Client: The target is TATA-box-binding protein 2-like from Panonychus citri. Its site mixes exposed hydrophobic side chains with asparagines, threonines and basic residues. How can a 78-residue minibinder cover the greasy parts while satisfying the polar ones?

The target sequence: MVLIEDIVVNNIVMSFKLNDKLDRVKVKESFPSVDYPKRFSGGILKLDGGCLLIFNSGKINVTGVKSYEAAFNLIDKFCDIYPDNLYKTEAKVVNIVAHSRLITNFIYSRLDSFPYCSYEPELFPGVHVKVDNSNVIFIIFKRTGRVTVTGIRDIIELNKYFDLFKRIYRA

The starting binder: NNEEKIIQLFKLAVILFDEAKSNGDKEAKEYGKSLLREAFKYIKEYPEDEEIPEEIQIYYQNAYALRSKYKDFKIDEQ

This is the structural model for those sequences.
């Protein structure tokens, strides 16, 4: 009955809008380690194990976290340290990456049941598989049976997509 | 288009680094590095007086935050 291991979230990317534009001078003074790469409009800041991409417009992308709570904590910390009164006005999940692992040996012929499958091992060692016509993609590593999903934008849907993958794979 | 291609290369590189970390797969790690090198090759084709597209900046940050301080492939060091 059990086909895959427990599902593990690898990474969440969230995008936040703040109530006001940001001043690079104030950002640099508040966070001396912030890096503004040549030709980037955004500053890159490592903070508490995550990473912020900070745009002057007040848009901040948070990544390197494994929960929504962790992302909110990072943006709140940024706002608390910045010298002006900042608060988030919008939050959007951009991407969720998660993985599991097939407990049994990988059976390549079962991929014929998926609506989309692409495998070019000379270019990429994993098999790209779709379970529906969304932007959600599963990547299966044949040697280890690791099954990674990307393109999910709502954590509630994570179990739904893995359940659909399992149903089609067993067929 | 080059923007979509660069974004895909960064996304795939992260997945390869994740696979490499989880099982010590040196081959997956080298594939990931190769994808990063290819992404930077395409980035260099942007005119030097133009800002790198914002979406590319986001996925570069994602790759940077997840798998390491890839000092070898920082944009400023090219």
């Amino acid at each position: 009955m059990v086909l895959i291991e427990d599902i593990v979230v690898n990474n969440i990317v969230m995008s936040f809008k703040l109530n006001d534009k940001l001043d690079r001078v104030k950002v640099k003074e508040s966070f001396p380690s912030v890096d503004y790469p040549k030709r980037f409009s955004g500053g890159i800041l490592k903070l508490d194990g995550g990473c912020l991409l900070i745009f002057n417009s007040g848009k901040i992308n948070v990544t390197g976290v494994k929960s929504y709570e962790a992302a909110f904590n990072l943006i709140d910390k940024f706002c608390d340290i910045y010298p002006d009164n900042l608060y988030k006005t919008e939050a959007k999940v951009v991407n969720i990456v998660a993985h599991s692992r097939l407990i049994t040996n990988f059976i390549y012929s079962r991929l014929d049941s998926f609506p989309y499958c692409s495998y070019e091992p000379e270019l990429f060692p994993g098999v790209h598989v779709k379970v529906d016509n969304s932007n959600v993609i599963f990547i299966i590593f044949k040697r280890t049976g690791r099954v990674t999903v990307t393109g999910i934008r709502d954590i509630i849907e994570l179990n739904k997509y893995f359940d659909l993958f399992k149903r089609i794979y067993r067929a | 288009n080059n923007e979509e291609k660069i974004i895909q290369l960064f996304k795939l590189a992260v997945i390869l680094f994740d696979e490499a970390k989880s099982n010590g797969d040196k081959e997956a790690k080298e594939y990931g590095k190769s994808l990063l090198r290819e992404a930077f090759k395409y980035i260099k084709e942007y005119p030097e007086d133009e800002e790198i597209p914002e979406e590319i900046q986001i996925y570069y940050q994602n790759a940077y935050a997840l798998r390491s301080k890839y000092k070898d492939f920082k944009i400023d060091e090219q």

Consultant: Each candidate is judged against the current lead, the best design so far. All structures and outcomes here are model predictions, and experiments might show something different.

Client: Binder I15, in helix 1, rests on target I139, F141 and T148. Suppose I15L were introduced. What would happen to binding?

Consultant: It would probably weaken sharply. No reliable bound arrangement emerges. Leucine is just as greasy, so this strand surface may need isoleucine's particular branching.

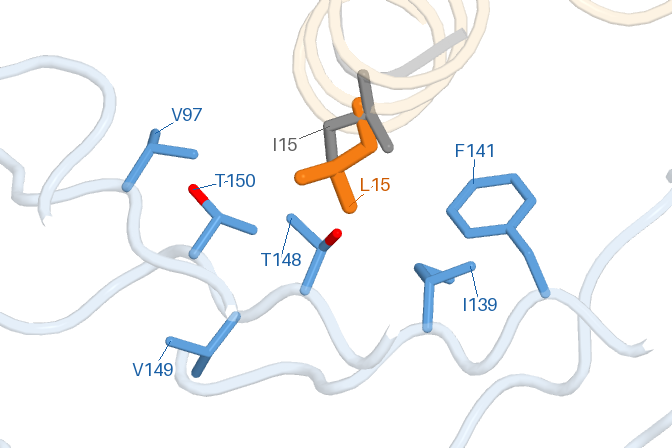
I15L, with the old side chain gray, the new one orange, and target residues including I139, F141 and T148 blue. These views use one predicted model apiece and draw its polar contacts as dashes; the discussion ignores those that don't recur across predictions.

Client: Binder Y59, in helix 3, only grazes target V94. Does Y59F improve complementarity?

Consultant: Yes, predicted binding improves, and this becomes the current lead. F59 settles against V94, plausibly because a ring without a hydroxyl better suits that nonpolar neighbor.

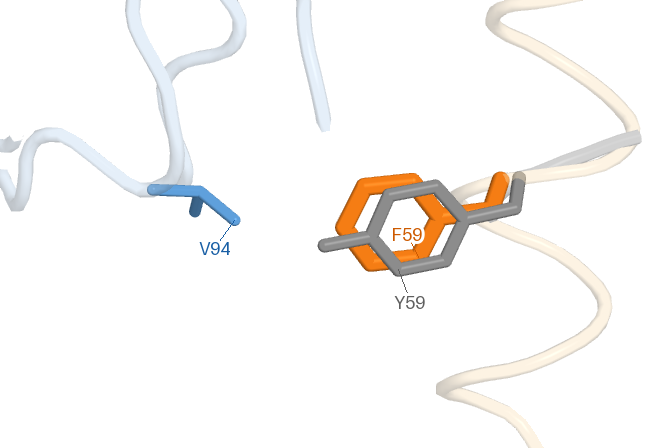
Y59F beside target V94.

Client: Binder E19, in helix 1, touches target F141, hydrogen-bonds to T144 and pairs with R146. Binder Q57, in helix 3, contacts target F40 and F55 and hydrogen-bonds to S41 and G42. Could E19F with Q57L cost some grip?

Consultant: Yes, the predicted grip loosens greatly, leaving no dependable pose. Both substitutions remove hydrogen-bonding groups, a likely cause, though their effects cannot be separated.

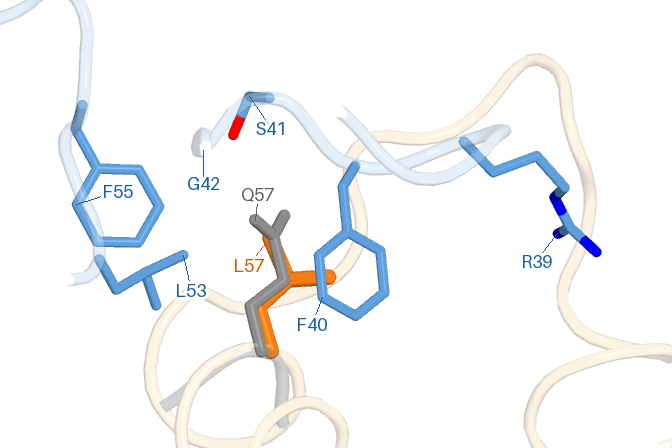
Q57L, laid onto the earlier design's pose, near target F40, S41, G42 and F55.

Client: Binder I58, in helix 3, lies against target L53, F55 and N61. If I58T were adopted, would it be worth keeping?

Consultant: Not in this lead: predicted binding declines steeply. The binder finds no convincing placement, perhaps because the smaller, polar threonine gives up hydrophobic contact that this version relies on.

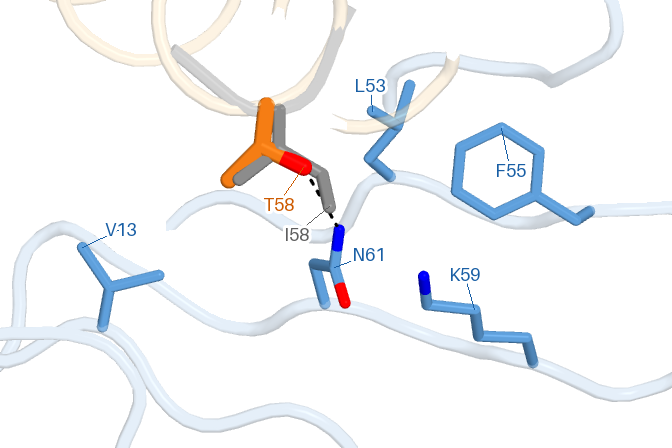
I58T near target L53, F55 and N61.

Client: In the binder's loops, D25 pairs with target R143, E48 brushes target R39 and E51 touches target S41. How do D25F, E48S and E51L, together with I58R in helix 3, change affinity?

Consultant: They probably lower it greatly, and the complex is unresolved. Arginine may fit poorly beside target L53, F55 and positive K59, but any of the substitutions could contribute.

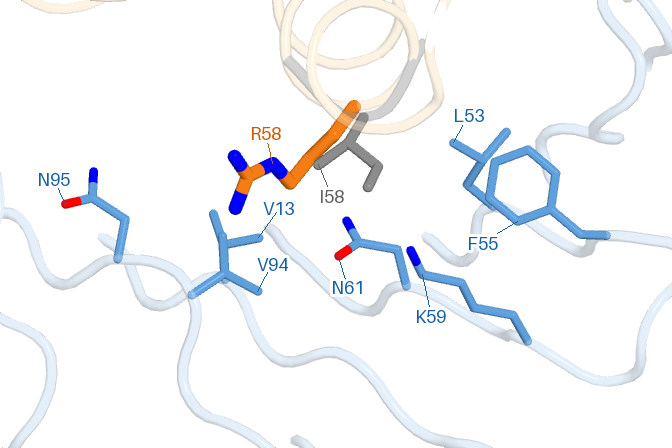
I58R, laid onto the earlier design's pose, near target L53, F55, K59 and N61.

Client: Binder L12, in helix 1, touches target F124 and H128. Binder E48 skims target R39, to which binder E50 makes a backbone hydrogen bond. Binder Q61, in helix 3, contacts target C51, L53 and T63 and hydrogen-bonds to C51 and N61. How would L12F, E48Q, E50K and Q61E change the interaction?

Consultant: They would be expected to weaken it severely. No trustworthy pose results. Burying a charge at binder position 61 is one possible cause, though it is not isolated.

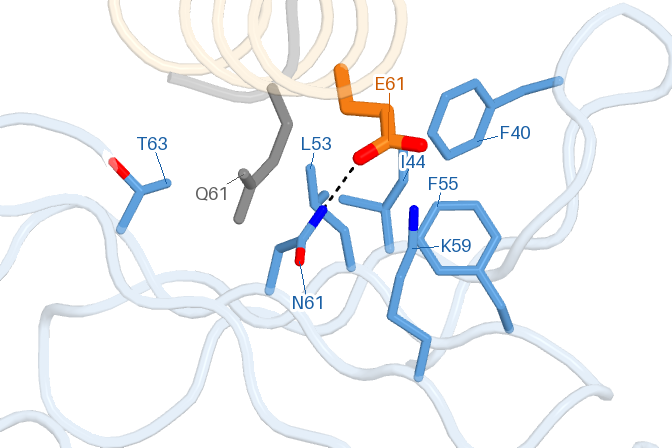
Q61E among target I44, L53, N61 and T63.

Client: Binder E19 pairs with target R146, while binder loop residue S68 has no steady partner. Suppose E19R and S68D were introduced. What would happen?

Consultant: Binding would probably weaken a great deal. D68 gains a salt bridge to target K46, but R19, still on target F141, brings positive charge near R143. Binder S22 and D25 also lose their links to target R146 and R143, suggesting that repulsion unsettles this edge.

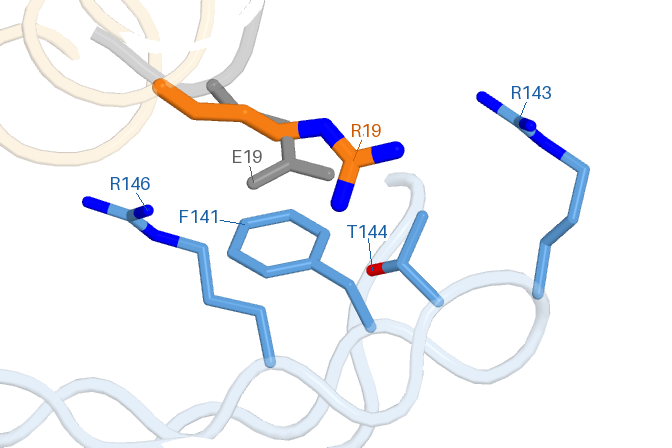
E19R near target F141, R143, T144 and R146.

Client: Binder L12 sits on target F124 and H128. Does L12F alone improve complementarity?

Consultant: Yes, modelled binding improves, and F12 joins the current lead. It keeps both contacts and reaches target I139, so the larger ring probably fills this hydrophobic patch better. Elsewhere, binder S68 gains a hydrogen bond to target K46, while binder D25, I75 and D76 lose contacts.

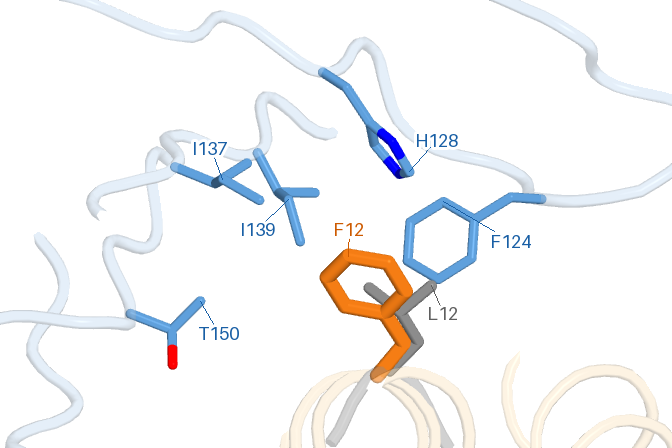
L12F among target F124, H128, I137 and I139.

Client: Binder Y31, in helix 2, lies along target L123, F124 and P125 and hydrogen-bonds to the backbone of P121. Could Y31F cost some grip?

Consultant: Yes, the computed grip loosens. The ring keeps its neighbors and adds target E122, but the hydroxyl's bond is gone, as is binder S68's bond to target K46. In these surroundings, the extra packing apparently fails to compensate.

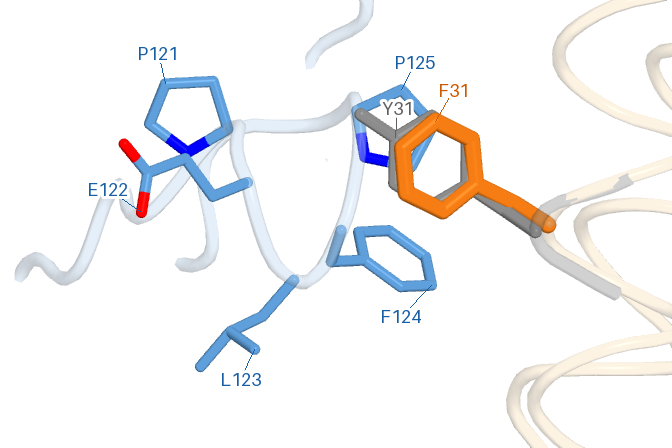
Y31F beside the target loop from P121 to P125.

Client: Binder D18, in helix 1, hydrogen-bonds to target N10 and pairs with R146. If D18P were adopted, would it be worth keeping?

Consultant: No, predicted binding falls sharply, with no credible docking. Proline removes the carboxylate and probably distorts the helix too.

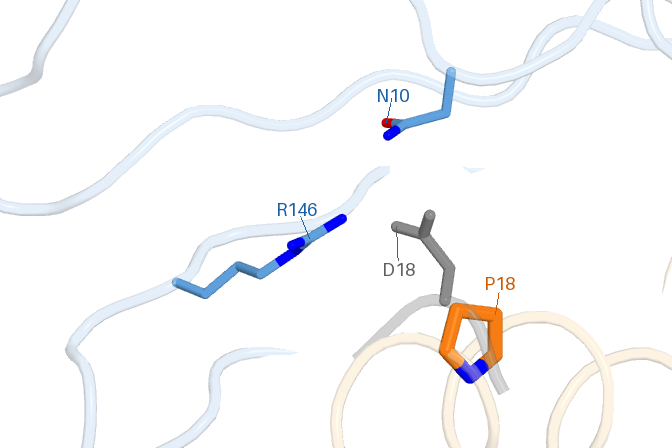
D18P near target N10 and R146.

Client: Binder E19 currently touches target F141 and forms a salt bridge with R146. How does E19V change affinity?

Consultant: It probably lowers it substantially. Valine touches both residues without the salt bridge, and binder D18 and S22 lose hydrogen bonds to target N10 and R146. A short, branched, nonpolar side chain seems to disturb this polar network.

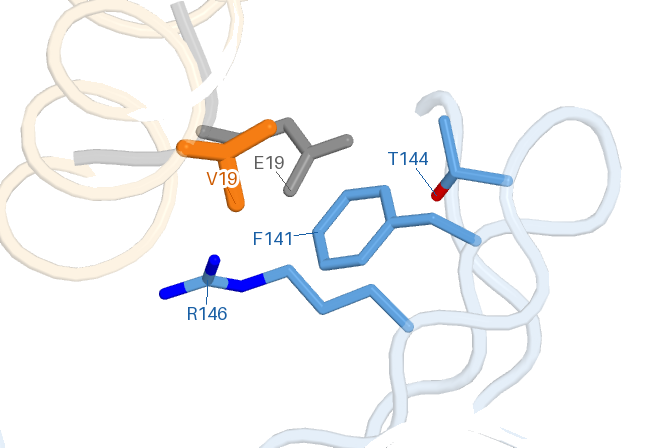
E19V near target F141, T144 and R146.

Client: Binder Y31 bonds to the backbone of target P121, and its helix 2 neighbor L35 rests on target F124. How would Y31F with L35H change the interaction?

Consultant: They are predicted to strengthen it, and both enter the current lead. F31 lies along target E122 through P125, H35 lightly brushes L123 and F124, and binder D25 regains target R143, though some hydrogen bonds elsewhere disappear. Since Y31F alone is unfavorable, L35H makes the difference in this pairing. The contacts do not clearly explain why.

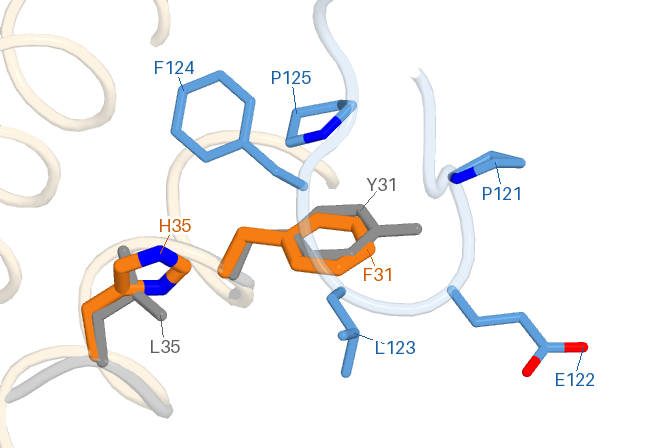
Y31F and L35H beside target P121 through P125.

Client: Binder E19 engages target F141, T144 and R146, and binder E51 touches target S41. Suppose E19Q and E51R were introduced. What would happen?

Consultant: Probably little change in binding, so the current lead stays. Q19 keeps only target F141, R51 has no steady partner, and binder Q61 gains a bond to the backbone of target N61. The salt bridge may be dispensable here when position 19 stays long and polar without turning positive.

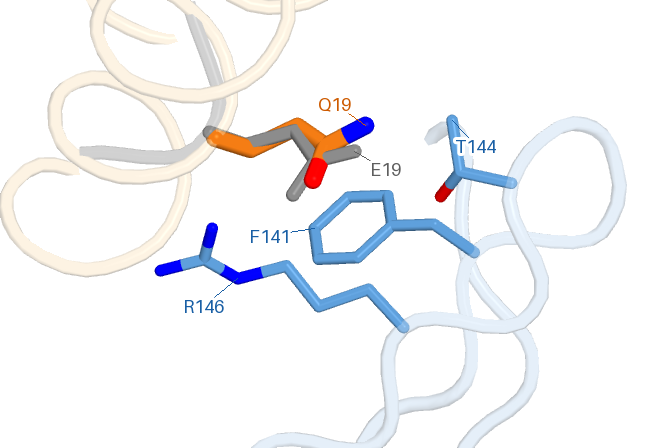
E19Q near target F141, T144 and R146.

Client: Binder E51 leans only on target S41. Does E51Y improve complementarity?

Consultant: No, predicted binding is essentially unchanged, and the candidate is set aside. Tyrosine spreads over target R39, F40 and S41, but contact with this loop may be too exposed to add much.

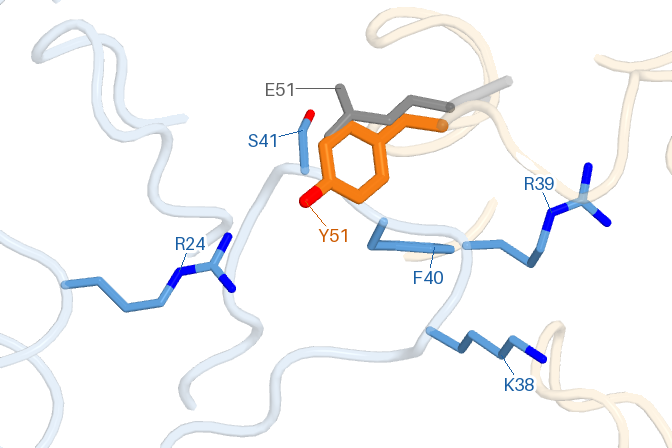
E51Y beside target R39, F40 and S41.

Client: Binder Q57 touches target F40 and F55 and hydrogen-bonds to S41 and the backbone of S41 and G42. Could Q57F cost some grip?

Consultant: Yes, the modelled grip loosens drastically. The ring reaches target P37, F40, G42, I44, L53 and F55, but cannot make those hydrogen bonds. Binder Y60 also loses target F40, and binder N23 loses target R101. Broader packing seems a poor trade for satisfying the loop's polar groups.

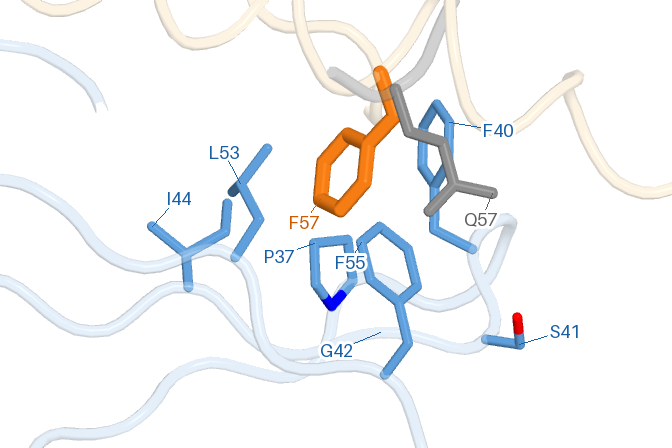
Q57F among target F40, S41, G42, I44 and F55.

Client: Binder loop residue I52 rests on target R39 and F40, with a backbone-to-backbone hydrogen bond to R39. If I52L were adopted, would it be worth keeping?

Consultant: Not especially; predicted binding barely changes, so I52 stays. Leucine preserves those contacts, probably because a backbone bond depends little on side-chain branching.

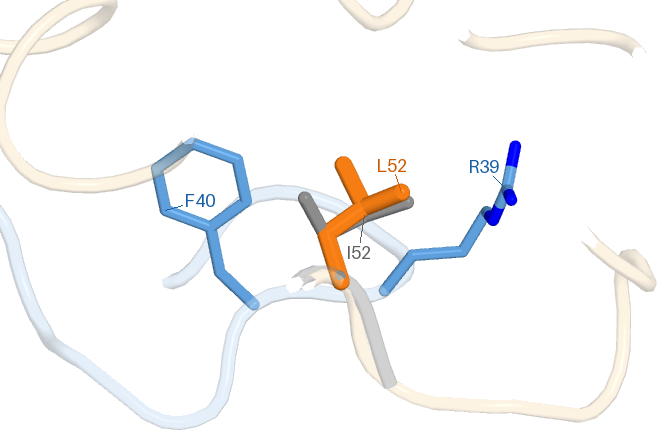
I52L beside target R39 and F40.

Client: Binder E51 touches target S41. In helix 3, binder I58 contacts target L53 and N61; binder Q61 contacts target C51, L53 and T63, bonding to the C51 backbone; and binder N62 touches target V13 and bonds to N11 and T63. How do E51Y, I58T, Q61L and N62T change affinity?

Consultant: They probably raise it, and all are carried into the current lead. Y51 covers target R39 through S41, T58 hydrogen-bonds to target N61, L61 nestles among target I44, C51, L53 and T63, and T62 bonds to target T63. Leucine may supply the hydrophobic contact that I58T gives up, which would explain why T58 is tolerated now, but no single substitution can take the credit.

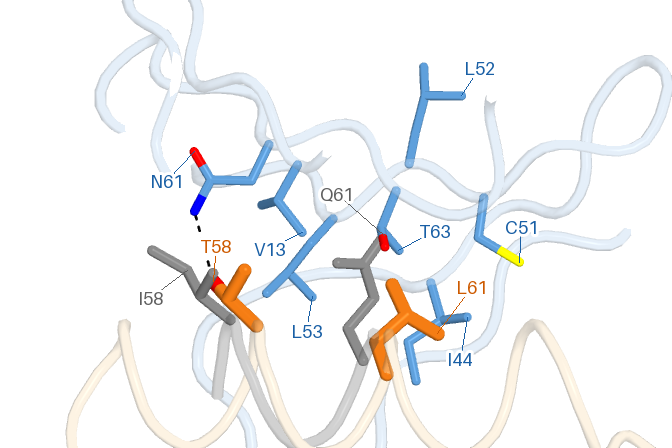
Q61L and I58T against target I44, C51, L53, N61 and T63.

Client: In helix 1, binder F12 contacts target F124, H128, I137 and I139, while binder L16 contacts target F124, P125 and F141. How would F12L with L16A change the interaction?

Consultant: They would likely weaken it greatly, and no well-defined complex remains. Shrinking both side chains probably hollows out the packing around target F124, though their shares are unknown.

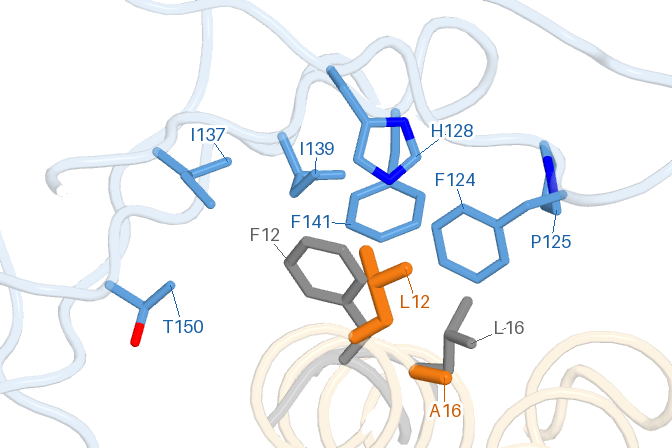
F12L and L16A near target F124, P125, I139 and F141.

Client: Which design comes out best overall?

Consultant: The one carrying L12F, Y31F, L35H, E51Y, I58T, Y59F, Q61L and N62T. It is predicted to bind far better than the start, with a confidently modelled interface.

Its sequence: NNEEKIIQLFKFAVILFDEAKSNGDKEAKEFGKSHLREAFKYIKEYPEDEYIPEEIQTFYLTAYALRSKYKDFKIDEQ

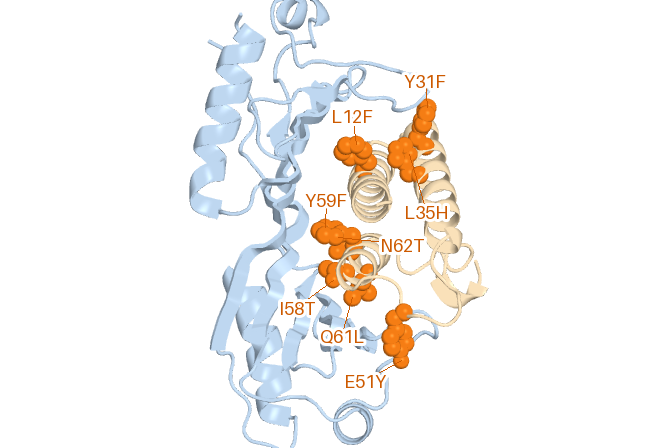
The whole final complex, with the target pale blue, the binder pale orange and side chains that differ from the start as orange spheres.

Client: So what does this target want from a binder?

Consultant: The predictions favor a well-fitted hydrophobic face on helix 1, with an aromatic ring at 12, isoleucine at 15 and leucine at 16 covering target F124, I139 and F141. Beside it, they favor binder D18 and a long acidic or neutral polar residue at 19, facing the target's R143 and R146 edge. On helix 2, F31 is favored in company with H35.

On helix 3, they favor glutamine at 57 to hydrogen-bond with target S41 and G42, and phenylalanine at 59 against target V94. Leucine at 61, flanked by hydrogen-bonding threonines at 58 and 62, is favored as a set with Y51. Binder loop positions 51 and 52 appear more tolerant.

The predictions argue against proline at 18, valine or probably positive charge at 19, shrinking 12 and 16 together, and trading the hydrogen bonds of Q57 for bulk. They also discourage taking Y31F or I58T without the substitutions that accompany them.